Client: The target is a bacterial Gfa-like protein: MKAVQGSCLCGDVAFEITGPALRAVHCHCVRCRKARGSATAANLVVGIDGLRFTRGTELLTSYKVPDAKYFTHTFCKACGSSMPRVDEARGIVVIPMGSLDDDPGVRPMGHIFVDSKAPWHEIHDDLPRFGGPPT

My starting minibinder is: GLEDLTEDELEYFGEYLIFFFYYYDEAIEAGMTAEEFKAKAFSYFPPADRPIAEAAWERFLKLKA

Co-folded model of the target and the binder:
């Protein structure tokens, strides 16, 4: 399998995907939109053994939103780019697809939390959608 | 029910529901039974997610009916 490379905006953090993609989706929730500064978070998920950081792990930092029960935002502290977050309890890594330097060969399968979609954004594909109840 | 799920659990629930809607019809058309599809799909899921994936599977079946 050809390794898929990724990096942060400044290039000081780098990683590669070495295992199969488990899933990929667009998340429209408010926390994801704010963390990524974007209409969605396009997330690729691999098993915990399917990603390794190759450079700059000392620059990785995380922000746990105090009012959120479970939201963690991992990023390069030098440039602010969202970076893969390791979820040891679930045995997965969640990868911001915008940080990929190569085509991963997979596409988002659908949209979650569409009830929280940005009002200025339109979904133009026919992929499945999950509304997600607002809290 | 869905009202008992945390926000993280709702995220994973939604991802698995999307997974089933995305792949199920293709698998059935290719000759799998629903039980074969479920078993194959679940073999790829992290063990910690299986209770949520089961809930998503039940919801998927109700929505497909």

Consultant: All structures and binding outcomes here are computed predictions, with nothing measured in an assay.

Client: If we swap in L10Y+E15T+I18E, is the binder predicted to hold onto the target any differently?

Consultant: Yes, its predicted hold is far weaker. In the parent sequence, these positions lie on the binder's first helix. L10 rests against target F113 and P133, E15 forms a salt bridge with target R23, and I18 nestles among target M109, G110, P128, R129 and F130. The variant has no reliable placement. Losing the bridge or putting charge into a largely nonpolar patch could be responsible, but the effects cannot be separated.

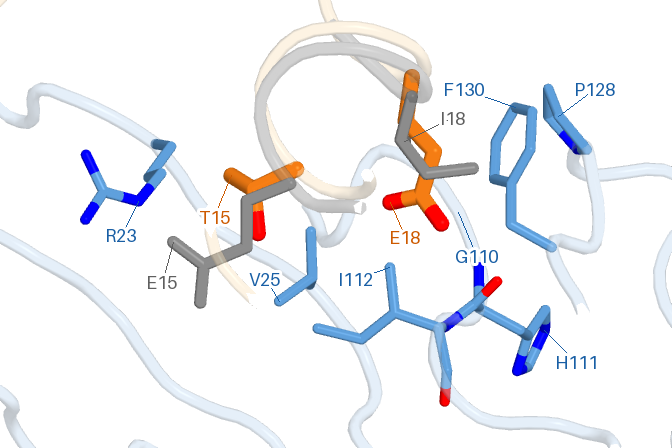
I18E and E15T near target R23, V25, I112 and F130, with old side chains gray, new ones orange and target residues blue. Here and below, any dashes link polar atoms that lie close in one sampled model; the text goes by what most predictions agree on, which may be fewer bonds.

Client: Does E11K impair predicted binding?

Consultant: No, predicted binding is left intact. Binder E11 lies against target I112 and F113, and lysine keeps both contacts while reaching target C27. The side chain's carbon stem may matter more here than its charge. With no gain, the parent sequence stays.

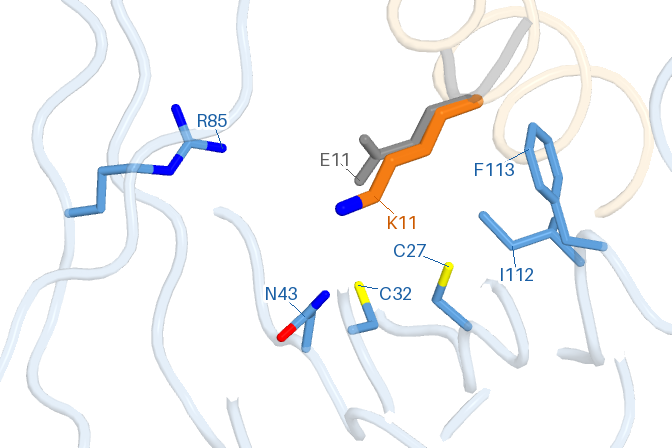
E11K beside target C27, I112 and F113.

Client: Is E15F+I18S+P46K worth synthesizing if I want a candidate with tighter predicted binding?

Consultant: No, it is predicted to bind far worse, and no dependable complex emerges. Phenylalanine cannot form binder E15's salt bridge, serine offers little of I18's greasy surface, and lysine displaces a loop proline that touches target I92. Any of these could contribute.

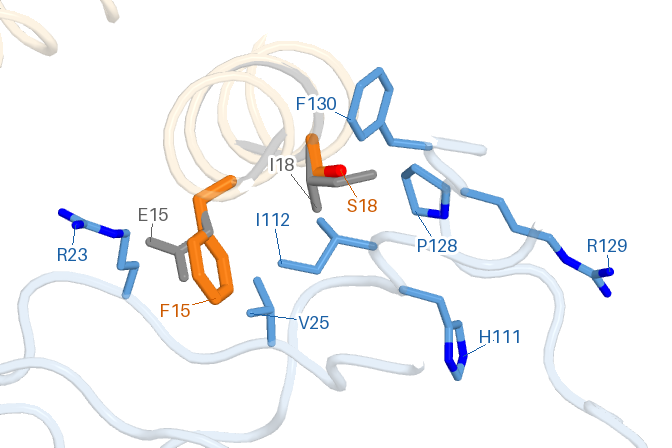
E15F and I18S laid onto the parent's pose, near target R23, V25, P128 and F130.

Client: Is E9Q+E15K+A48V expected to bind the target worse?

Consultant: Yes, far worse in the prediction, with its position uncertain. Binder E9 has no lasting target contact, and A48, in the third helix, touches target R90. Lysine at binder position 15 would bring positive charge toward target R23, so repulsion is plausible, though unproven.

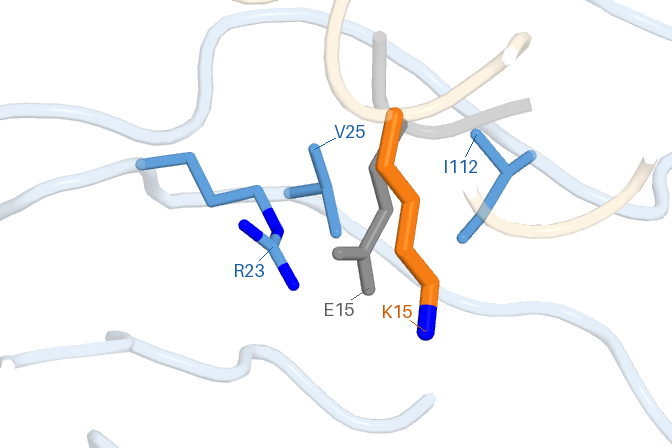
E15K near target R23, V25 and I112.

Client: Is the target predicted to be bound less tightly after E11V+E15K+Y44F?

Consultant: Yes, much less tightly, the prediction says, and the docking is unresolved. Valine shortens the binder side chain lying along target I112 and F113, while phenylalanine removes the hydroxyl from second-helix Y44, which only grazes target L22. The recurring charge reversal opposite target R23 is suspect, but again it is not alone.

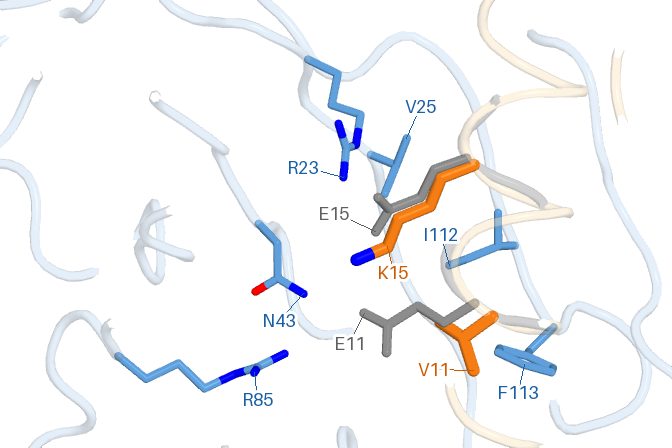
E15K and E11V laid onto the parent's pose, near target R23, V25, I112 and F113.

Client: Say whether I18W raises predicted binding.

Consultant: It doesn't; it sharply lowers predicted binding and leaves no trustworthy pose. Binder I18 fits between target M109 and G110 and the loop from P128 to F130. Tryptophan is also hydrophobic but much larger, suggesting this site has limited room.

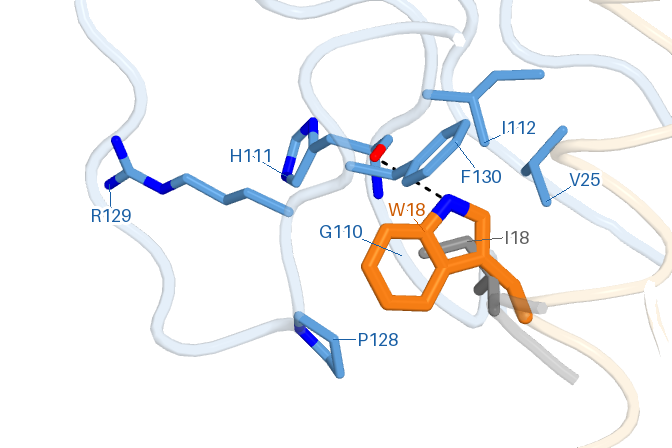
I18W among target G110, P128, R129 and F130.

Client: With G14S+E15I+L17M, is the binder expected to hold on any differently?

Consultant: Yes, it is predicted to lose much of its hold, with no settled placement. Binder G14 skims target I112 and F130, and L17 leans on that same F130. Serine might crowd the gap, methionine might fit differently, and isoleucine cannot pair with target R23. Which matters most is unclear.

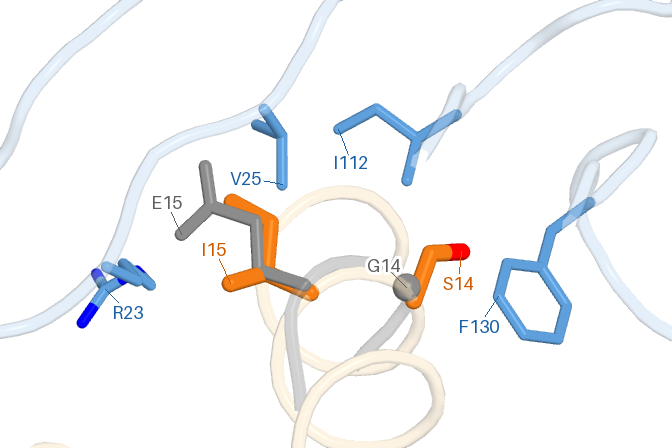
E15I and G14S near target R23, V25, I112 and F130.

Client: Does Y22T impair computed binding?

Consultant: Yes, predicted binding is severely impaired. Binder Y22, farther along the first helix, lays its ring against target M109. The candidate cannot be placed with confidence, but threonine probably lacks the reach and flat surface to cover that methionine.

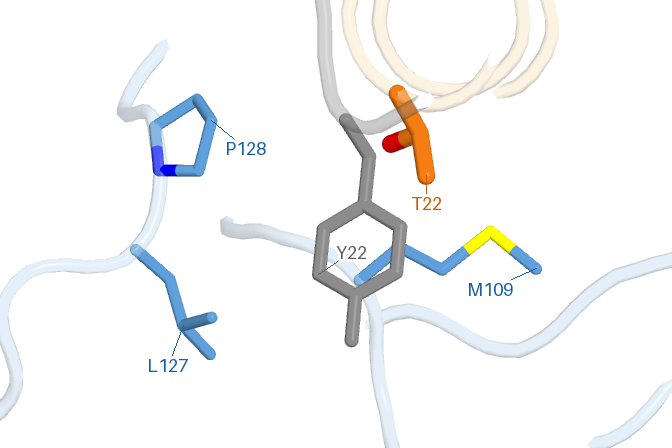
Y22T near target M109, L127 and P128.

Client: Is Y23D worth making for tighter predicted binding?

Consultant: No, it is expected to bind far worse. Binder Y23 also touches target M109, and a short, charged aspartate is a poor partner for methionine. With no reliable pose, that explanation remains an inference.

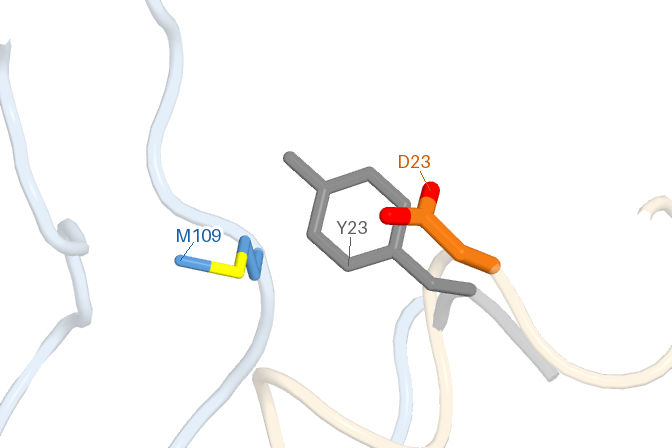
Y23D laid onto the parent's pose, near target M109.

Client: Is D8L+Y23V+P46E predicted to bind worse?

Consultant: Yes, far worse by prediction, without a credible docking. It alters the binder's contacts with target Y70, M109 and I92, respectively. Valine, like aspartate, removes the ring at binder position 23, but the other replacements could matter as much.

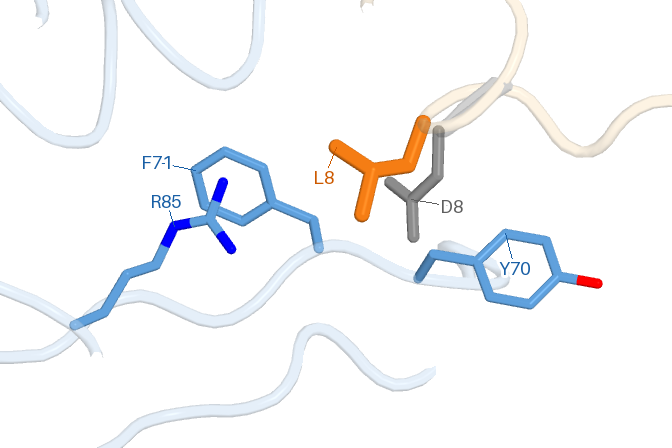
D8L laid onto the parent's pose, near target Y70, F71 and R85.

Client: Is the target expected to be bound less tightly after Y22H?

Consultant: Yes, less tightly in the prediction, although the drop is smaller than with threonine. Its placement is also uncertain. Histidine keeps a flat ring that might partly cover target M109, but it is smaller and more polar than the binder's tyrosine.

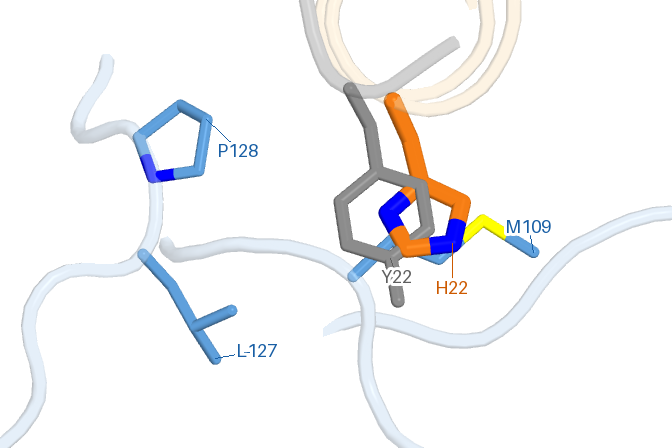
Y22H near target M109, L127 and P128.

Client: Say whether F13I raises modelled binding.

Consultant: It doesn't; predicted binding falls steeply, and the arrangement becomes doubtful. Binder F13 meets target F130, one aromatic residue against another. Isoleucine keeps the greasiness, so the ring's shape or reach probably matters.

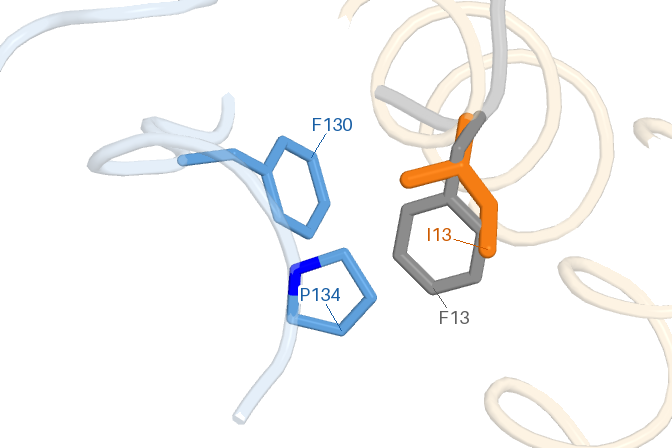
F13I near target F130 and P134.

Client: If we swap in A48I, is the binder expected to hold on any differently?

Consultant: Yes, it is predicted to hold on better. Like alanine, isoleucine touches target R90, and its larger surface may cover more of the arginine's carbon stem. Binder P46 and D49 also settle against that R90, and binder Y22 reaches target P128. Binder E15 and Y16 lose some contact with target R23, including Y16's hydrogen bond. This candidate becomes the parent sequence.

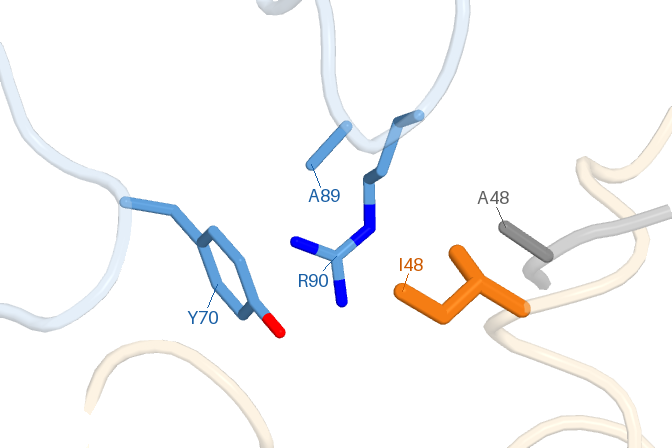
A48I beside target Y70, A89 and R90.

Client: Does G14Y impair predicted binding?

Consultant: Yes, heavily, according to the prediction. Where glycine just brushes target I112 and F130, tyrosine contacts both, adds target F113 and hydrogen bonds to the backbone of target G132. However, binder F13 loses target F130, binder E15 loses target I112, and binder D8 loses target A68. Despite some gains elsewhere, the bulky ring seems to nudge its neighbors out of place.

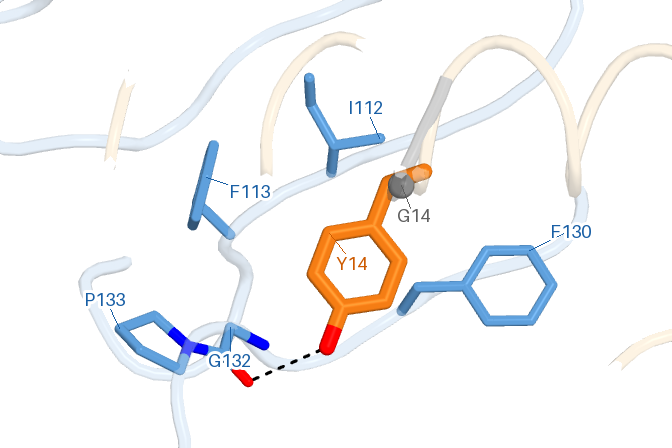
G14Y among target I112, F113, F130 and G132.

Client: Is Y12I+Y16A+D49E worth synthesizing for tighter predicted binding?

Consultant: Yes, likely worth it, as predicted binding improves greatly. Binder I12 keeps tyrosine's contact with target R90, while A16 gives up a glancing touch on target R23. Binder D49 forms a salt bridge with target R90 alone in the parent, whereas the longer E49 bridges both R23 and R90. Binder E11 also gains a bridge to target R90, and binder F19 and Y44 meet target R23 and L22, respectively, though binder P46 leaves target R90. Trimming the tyrosines may let the acids approach, but no replacement can take sole credit. All three join A48I in the parent sequence.

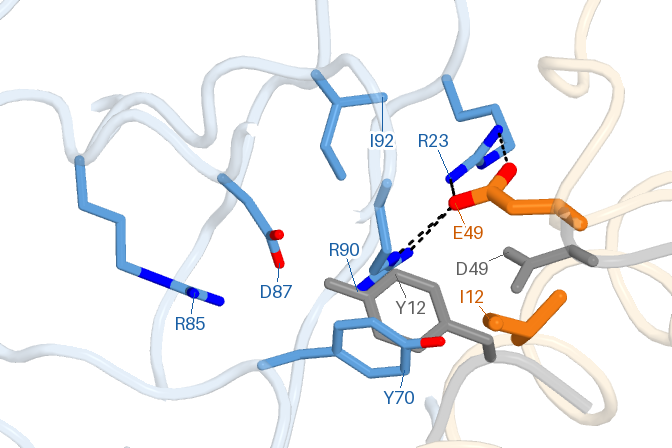
Y12I and D49E near target R23, D87, R90 and I92.

Client: Is E7H+E15L+Y22H expected to bind worse?

Consultant: Yes, it is predicted to bind far worse. Binder H7 gains a hydrogen bond to target R31, which E7 only grazes in this parent. Binder L15 touches target R23, V25, M109 and I112 but forfeits the salt bridge. Binder H22 retains target M109 and P128 but loses L127, and binder E11's bridge to target R90 disappears. The new contacts apparently cannot offset these losses, so the parent sequence stays.

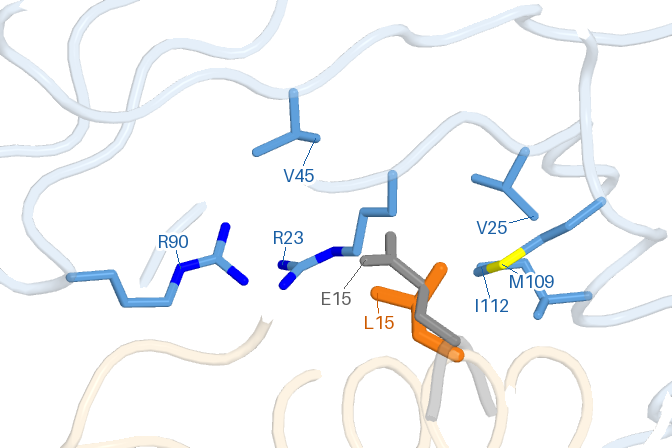
E15L among target R23, V25, M109 and I112.

Client: Which design comes out best overall?

Consultant: The one carrying Y12I+Y16A+A48I+D49E, which has a confidently modelled interface and far better predicted binding than the start: GLEDLTEDELEIFGEALIFFFYYYDEAIEAGMTAEEFKAKAFSYFPPIERPIAEAAWERFLKLKA

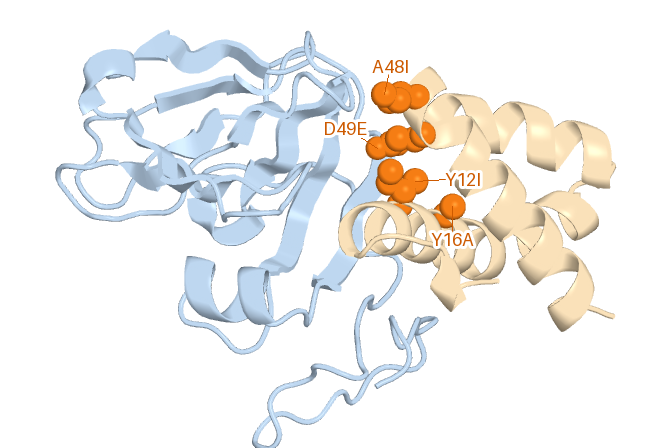
The whole final complex, with the target pale blue, the binder pale orange and side chains that differ from the start as orange spheres.

Client: What does this target want from a binder?

Consultant: The predictions favor a closely fitted nonpolar face on the first helix. That means aromatic F13 against target F130, medium-sized I18 between target M109 and P128, and Y22 across target M109, L127 and P128. Binder L10, F19 and F21 extend this face. They also favor a tiny residue at binder position 14 and keeping Y23, although its contact does not persist in the final design.

Around the target's arginines, they favor acids with nonpolar support: binder E15 paired with target R23, E49 spanning target R23 and R90, and I12 and I48 against target R90. Binder D8 and E11 add bridges to target R31 and R90, respectively, though position 11 tolerates lysine in the starting design. The support for E15, I12, A16 and E49 comes only from combined replacements.

The predictions argue against bulky rings at binder positions 14 and 18, against shrinking the aromatics at 13, 22 and 23, and, more tentatively, against removing the negative charge at 15.